Interviewer: What is the target, and where is the site?

Designer: It is arsenate reductase from a Rhodospirillales bacterium, possibly just one domain. The site spans strand and loop residues near its C-terminus, the final helix and a neighbouring helix.

Interviewer: The target sequence is: MIKIYGLKNCDTCRKAMKWLENEKIDYLFHDFRKNELSGDTIINWIEKVSSEQLLNRRGTTWRNLSENEKGLVVSDRIVDLLIKYPSLIKRPVFIFEKNILVGFKEDTQNILKNFRRIV

The starting nanobody is: QVQLVETGGGLVQPGGSLRLSCTASGFTFGNKINTWYRQAPGKQRELVAVILAVNGRTNYTDSVRGRFTISRDNTKNMVYLQMNSLKPEDTAVYYCNVFGLDSWGQGTQVTVSS

Backbone model:
């Protein structure tokens, strides 16, 4: 069972779920905003993929942060920032067999297909 | 600065063996998903082998299954690709990578020819 985290209104997340369905890969979707996203979960993700890979700098949320808030990303306080503003997390985030894949790119698809079980 | 260096390529006869090595500067392979890709002339880069970060499970593209073995030595910070029973169609530049890394090394040329 693959877990996919993201935002339900995100086009990339919708494309990812459609792709999983077409590939007949079972998944469970978790919306960042509907579920409390724990600091421990974010810490675990950062440890496995790095804060640089996880941080979404490409949206209006990032551009609207104060300089003090932007400064948090180089400290332990990045976890607090990502809890406060979940849209700063790149999405989707795939969890399978405790491995973490961030984003829906060709390398994500290659790995998920390579490890899927076909009945 | 993150750099990946592939070594161990060369010219080999069909049926021969090579062992490719991958080293990294600026990060460690542990807790990361490691891959080998290859690119033959005029073709797109294709996934060859994967080793998962957690549990160390491996898998392969069908054309190399049973002939190639990916492995990782975290104490030496190295990833390997053992290639046995090499065929002319395995001729390519081989690249190691880490999932999510946007940069590539120069690769190592493997040429299988009589």
């Amino acid at each position: 069972m693959i877990k996919i985290y993201g935002l339900k209104n995100c086009d990339t997340c919708r494309k990812a779920m459609k792709w999983l369905e077409n590939e007949k890969i079972d998944y469970l979707f978790h919306d960042f905003r509907k579920n409390e996203l724990s600091g421990d979960t974010i810490i675990n993700w950062i440890e496995k993929v790095s804060s640089e890979q996880l941080l979404n700098r490409r949206g209006t949320t990032w551009r609207n942060l104060s300089e003090n808030e932007k400064g948090l990303v180089v400290s332990d306080r990045i976890v607090d920032l990502l809890i406060k503003y979940p849209s700063l997390i790149k999405r989707p985030v795939f969890i399978f067999e405790k491995n973490i894949l961030v984003g829906f790119k060709e390398d994500t698809q290659n790995i998920l297909k390579n490890f899927r079980r076909i009945v | 600065q993150v750099q990946l260096v592939e070594t161990g390529g060369g010219l080999v006869q069909p049926g021969g063996s090579l062992r490719l090595s991958c080293t990294a500067s600026g990060f460690t392979f542990g807790n990361k998903i490691n891959t080998w890709y290859r690119q033959a002339p005029g073709k797109q880069r294709e996934l060859v082998a994967v080793i998962l970060a957690v549990n160390g499970r491996t898998n392969y593209t069908d054309s190399v299954r049973g002939r190639f073995t990916i492995s990782r030595d975290n104490t030496k910070n190295m990833v390997y690709l053992q290639m046995n029973s090499l065929k002319p169609e395995d001729t390519a530049v081989y690249y190691c990578n880490v999932f999510g890394l946007d940069s590539w090394g120069q690769g190592t040329q493997v040429t299988v020819s009589s």

How should I read the results?

Designer: Every structure and outcome is a computed prediction, with no assay behind it. Numbering runs sequentially along each chain, not by an antibody scheme. Mutations are always in the binder, and each mutant is built on and compared with the incumbent, the best design so far.

Interviewer: Take V to I at position 50 in CDR2, against target F115, and F to W at 99 in CDR3, against target L101, D107, T108 and I111. Any binding penalty?

Designer: None; the prediction is a bonus, and this becomes the incumbent. I50 adds target I111, while W99 reaches target V49 and V102 and hydrogen-bonds to T108. Larger side chains probably cover this hydrophobic surface better, though neither is tested alone.

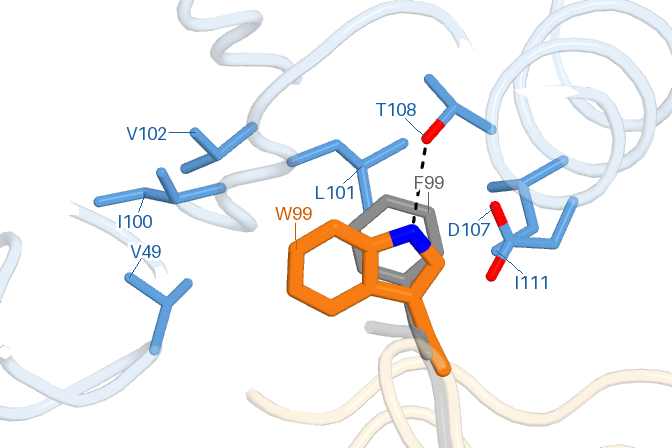
F to W at 99 near target V49, L101 and I111, with the old side chain gray, the new orange and the target blue. Only one of the repeated predictions is pictured each time, with dashes for its possible hydrogen bonds; the description keeps to bonds found in a majority of the models.

Interviewer: Next, I to L at 33 in CDR1, which grazes target N99, L101 and I111, and R to K at 57 in CDR2, which salt-bridges target E97. Is binding preserved, improved or reduced?

Designer: Sharply reduced in the prediction, with no reliable complex. Lysine keeps the charge, so leucine's different branching may matter.

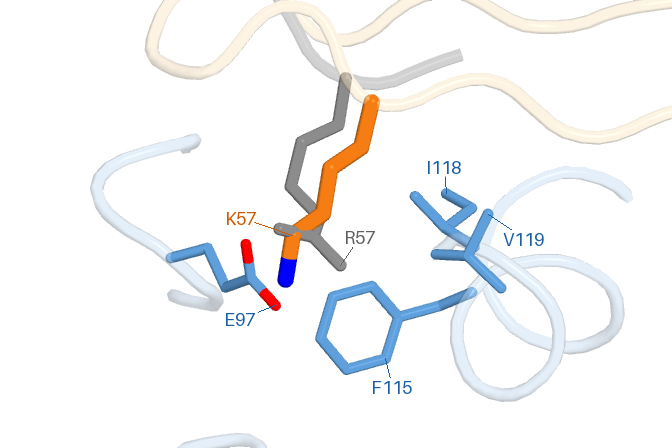
R to K at 57 near target E97, F115 and I118.

Interviewer: Consider N to Q at 31, N to H at 55 and N to V at 59. Respectively, the asparagines brush target K48, hydrogen-bond to E97 and hydrogen-bond to N114's backbone. Favourable or unfavourable?

Designer: Unfavourable, as modelled. Both hydrogen bonds go, and binder I50 and L52 leave target F115. V59 contacts target N114 and I118, apparently too little compensation.

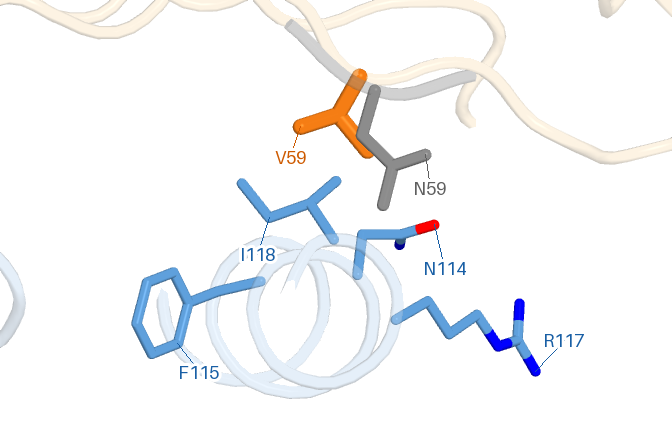
N to V at 59 near target N114, F115 and I118.

Interviewer: I only have budget for improvements. Does L to T at 52, with R to K at 57 and D to E at 102, qualify? L52 rests on target F96, N99 and F115, R57 pairs with E97, and D102 skims K105.

Designer: It doesn't; predicted binding plunges, leaving no dependable pose. Small, polar threonine may cover those aromatic rings poorly.

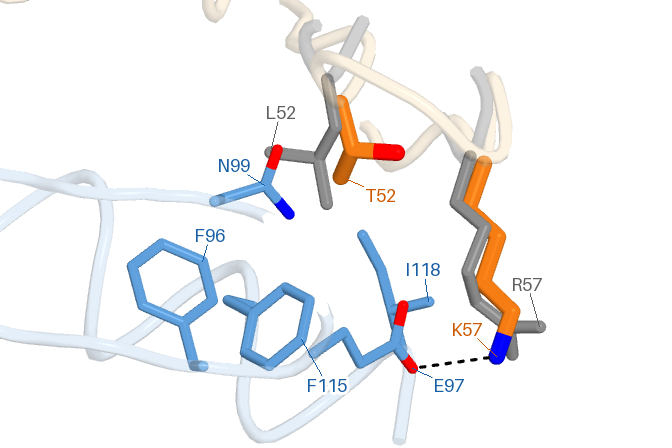
L to T at 52 and R to K at 57 near target F96, E97 and F115.

Interviewer: Does F to L at 29, a CDR1 position without steady target contact, undermine the incumbent?

Designer: No, it is predicted to keep pace, and the incumbent stays. Leucine makes no steady contact either, though binder V54 loses target K48.

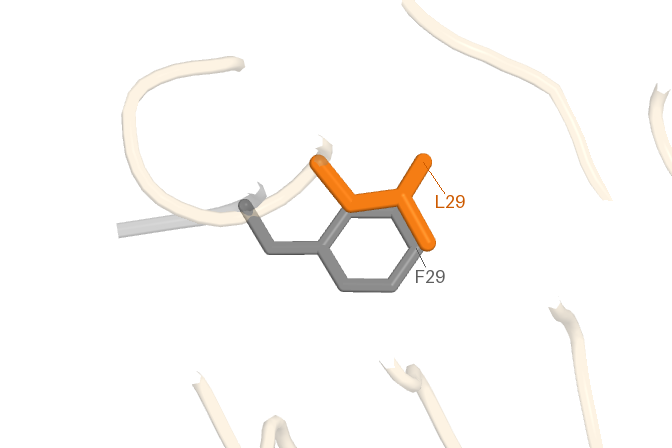
F to L at 29, with no target residue close enough to draw.

Interviewer: Any penalty from L to D at 52, V to L at 54 and N to T at 59? L52 and N59 touch target F115, and V54 lies against K48, K98 and N99.

Designer: Yes, a heavy predicted penalty, without a credible pose. Aspartate beside hydrophobic rings is one plausible cause.

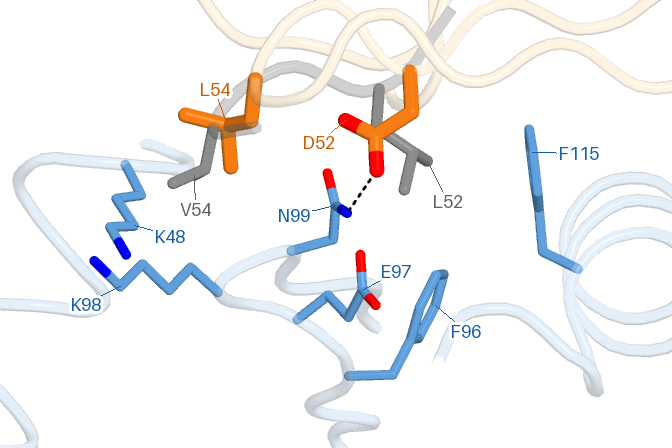
L to D at 52 and V to L at 54 near target F96, N99 and F115.

Interviewer: How does binding fare with R to M at 57, N to L at 59 and G to K at 100? R57 pairs with target E97, N59 bonds to N114, and G100's backbone to Q53.

Designer: The prediction is much reduced binding and no settled complex. Methionine and leucine cannot make those polar links, which may contribute.

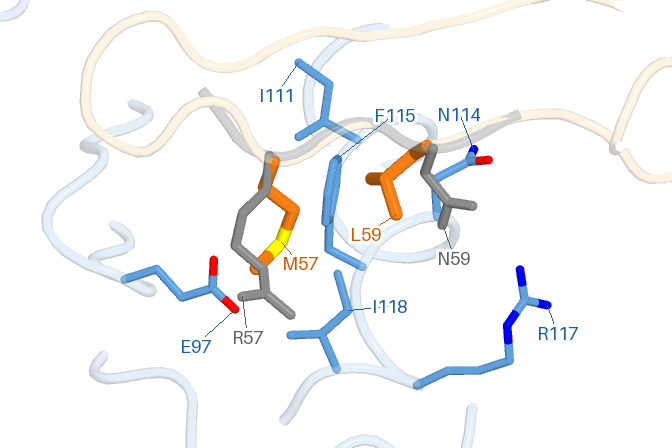
N to L at 59 and R to M at 57, overlaid on the incumbent's pose, near target E97 and N114.

Interviewer: Assess R to K at 57, N to E at 59 and W to K at 99. These positions meet target E97, N114 and the patch around L101, respectively.

Designer: Strongly unfavourable by prediction, with no trustworthy pose. Burying lysine in that patch is probably costly, but the mutations aren't separated.

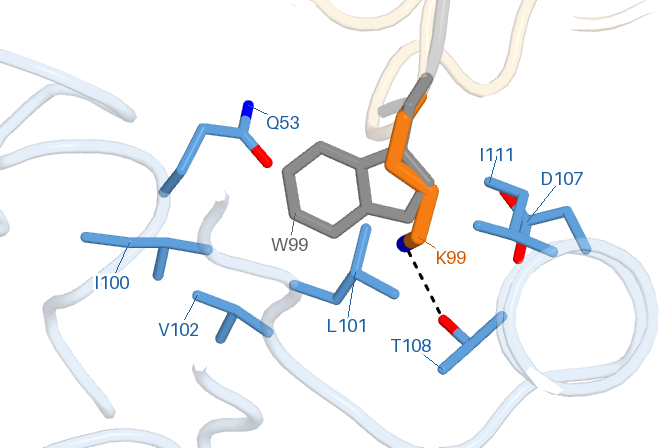
W to K at 99 near target L101, V102 and I111.

Interviewer: Is K to Y at 32, with W to Y at 99, worth my budget? K32 has no steady partner; W99 covers the L101 patch.

Designer: No; expected binding is flat, so neither is kept. Y32 grazes the target around V49. Y99 retains target L101 and I111 and hydrogen-bonds to T108 and V102's backbone, suggesting another aromatic can serve.

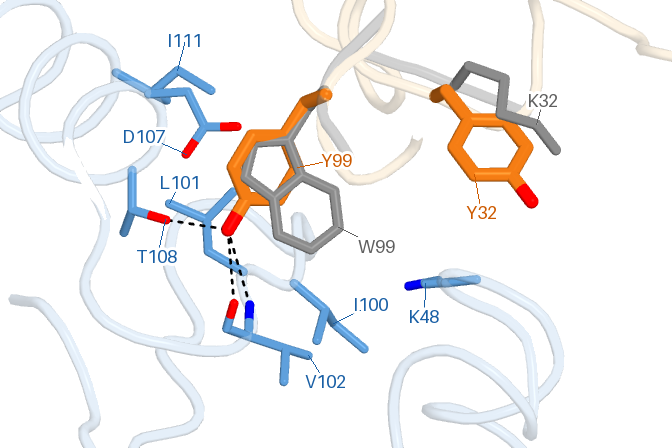
W to Y at 99 and K to Y at 32 near target K48, L101 and T108.

Interviewer: Does W to L at 99 alone, on that same patch, undermine the incumbent?

Designer: Yes, severely in the model, which finds no convincing pose. Hydrophobicity alone seems insufficient; the position probably needs a broad ring.

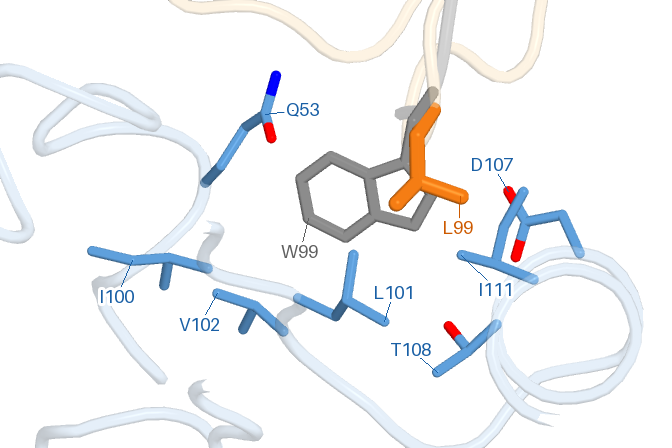
W to L at 99 near target L101, V102 and I111.

Interviewer: Any cost to N to T at 31, L to P at 52 and N to D at 59? These touch target K48 lightly, F96 and N114, respectively.

Designer: Yes, a large predicted one, and the pose is uncertain. Proline may distort CDR2, and aspartate cannot donate asparagine's hydrogen bond.

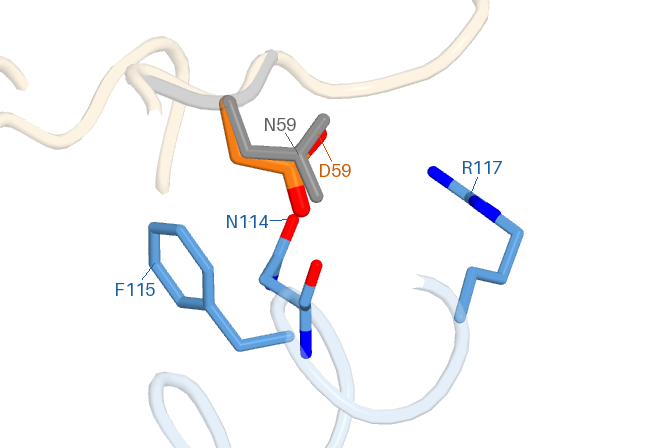
N to D at 59, overlaid on the incumbent's pose, near target N114 and F115.

Interviewer: Now K to Y at 32, N to G at 55 and G to I at 100. K32 lacks a steady partner, N55 bonds to target E97, and G100's backbone to Q53. Preserved, improved or reduced?

Designer: Greatly improved in the prediction, making this the incumbent. I100 packs against target Q53, Y32 brushes K48 and V49, and G55 has no steady contact. Binder I33, T35 and Y37 gain target F96, I111 and D107, respectively, although W99 loses its bond to T108. The binder may be seated better overall; no single mutation can take credit.

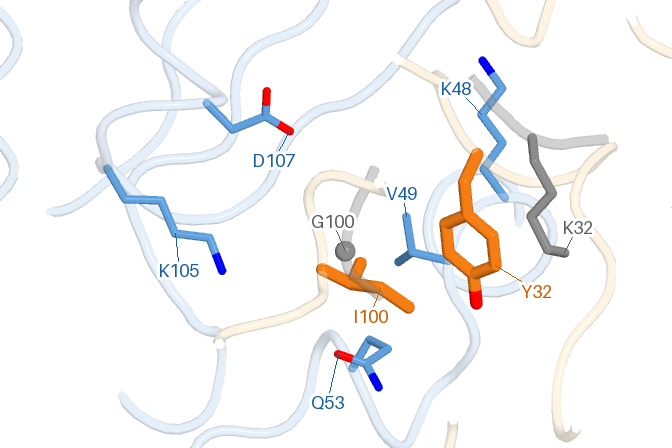
G to I at 100 and K to Y at 32 near target V49 and Q53.

Interviewer: Is I to M at 100, beside target Q53, favourable or unfavourable?

Designer: Neither; it looks neutral computationally, and isoleucine stays. Methionine also lies against Q53, so either hydrophobic shape seems to fit.

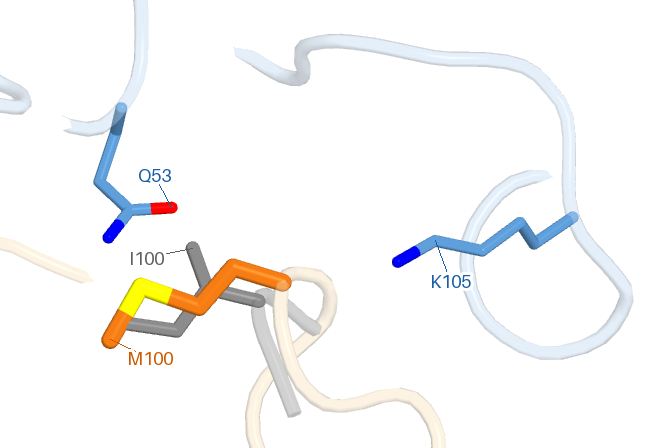
I to M at 100 near target Q53 and K105.

Interviewer: Does R to H at 57, with N to I at 59, qualify for my budget? Both touch target F115, besides bonding to E97 and N114, respectively.

Designer: It doesn't; modelled binding falls steeply. Both new residues touch target I118, and binder D62 pairs with target R117, but binder R65 also nears that like charge. Losing the E97 salt bridge, the N114 hydrogen bond and binder I50's contact with F115 likely outweighs the gains.

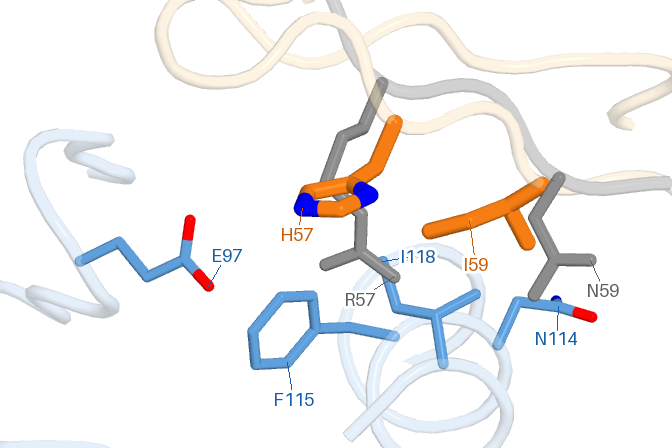
N to I at 59 and R to H at 57 near target E97, N114 and I118.

Interviewer: Does R to K at 57 alone undermine the incumbent? Arginine meets target E97 and F115.

Designer: No, predicted binding holds level, and arginine stays. Lysine loses F115 but keeps the salt bridge, so charge seems to matter most. The earlier lysine-57 mutants may have suffered from their accompanying mutations, though the background differed.

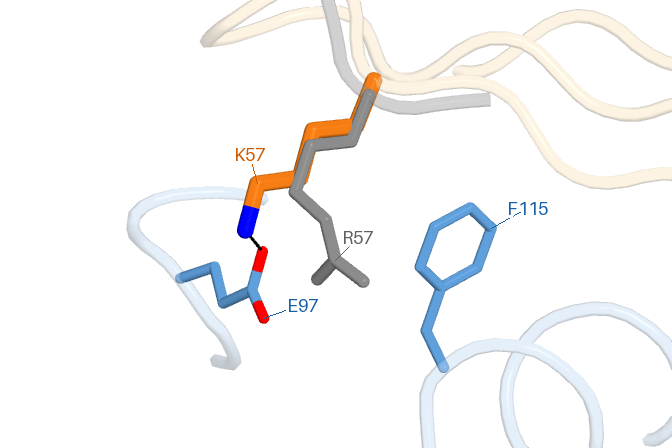
R to K at 57 near target E97 and F115.

Interviewer: Any penalty from L to I at 52, W to E at 99 and I to R at 100? They contact target F96, L101 and Q53, respectively.

Designer: Yes, a severe one is predicted, with no reliable pose. Replacing the ring with a charge is the likeliest culprit.

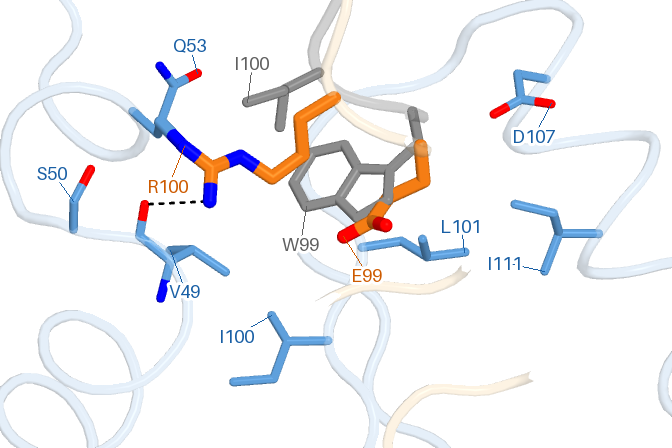
W to E at 99 and I to R at 100 near target Q53, L101 and D107.

Interviewer: What happens to binding with F to L at 29 on this incumbent? F29 still has no steady contact.

Designer: It is predicted to improve, and the mutation is kept. L29 has no steady contact either. Binder Y32 bonds to target V49's backbone and binder L101 to target K105, but both bonds also appear with the neutral lysine-57 mutant, so the contacts don't explain the gain.

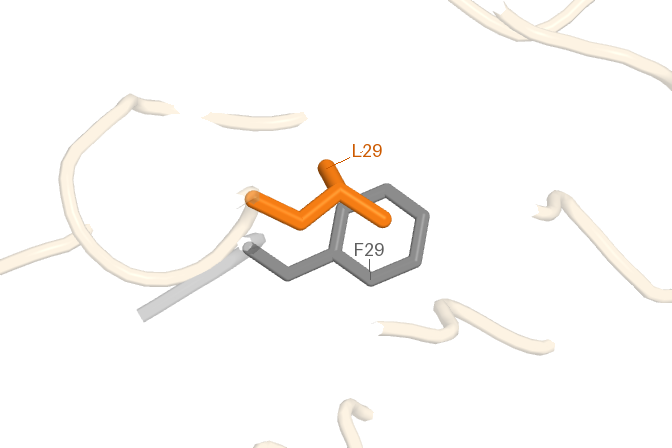
F to L at 29, with no target residue near enough to show.

Interviewer: Which design is best overall?

Designer: That one, predicted to be far better than the start, with a confidently modelled interface. It carries L29, Y32, I50, G55, W99 and I100: QVQLVETGGGLVQPGGSLRLSCTASGFTLGNYINTWYRQAPGKQRELVAIILAVGGRTNYTDSVRGRFTISRDNTKNMVYLQMNSLKPEDTAVYYCNVWILDSWGQGTQVTVSS

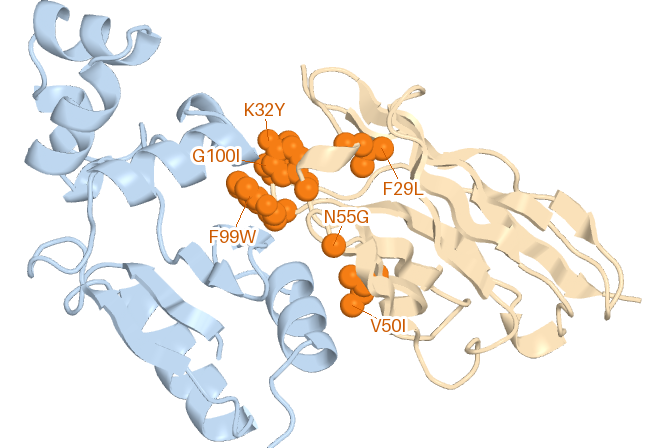
The final complex, target pale blue and binder pale orange, with side chains changed from the start as orange spheres.

Interviewer: So what does this target want?

Designer: The predictions favour an aromatic at binder position 99 over target L101 and V102, and hydrophobic I33, I50 and L52 across target F96, I111 and F115. They favour isoleucine or methionine at 100 against target Q53, a positive charge at 57 for target E97, and asparagine at 59 for target N114's backbone. Binder T35, Y37 and N97 add hydrogen bonds to target D107, though none is varied. Avoid leucine at 99. Charges at 99 and replacements at 52 or 59 also look risky, but that evidence comes only from combined mutations.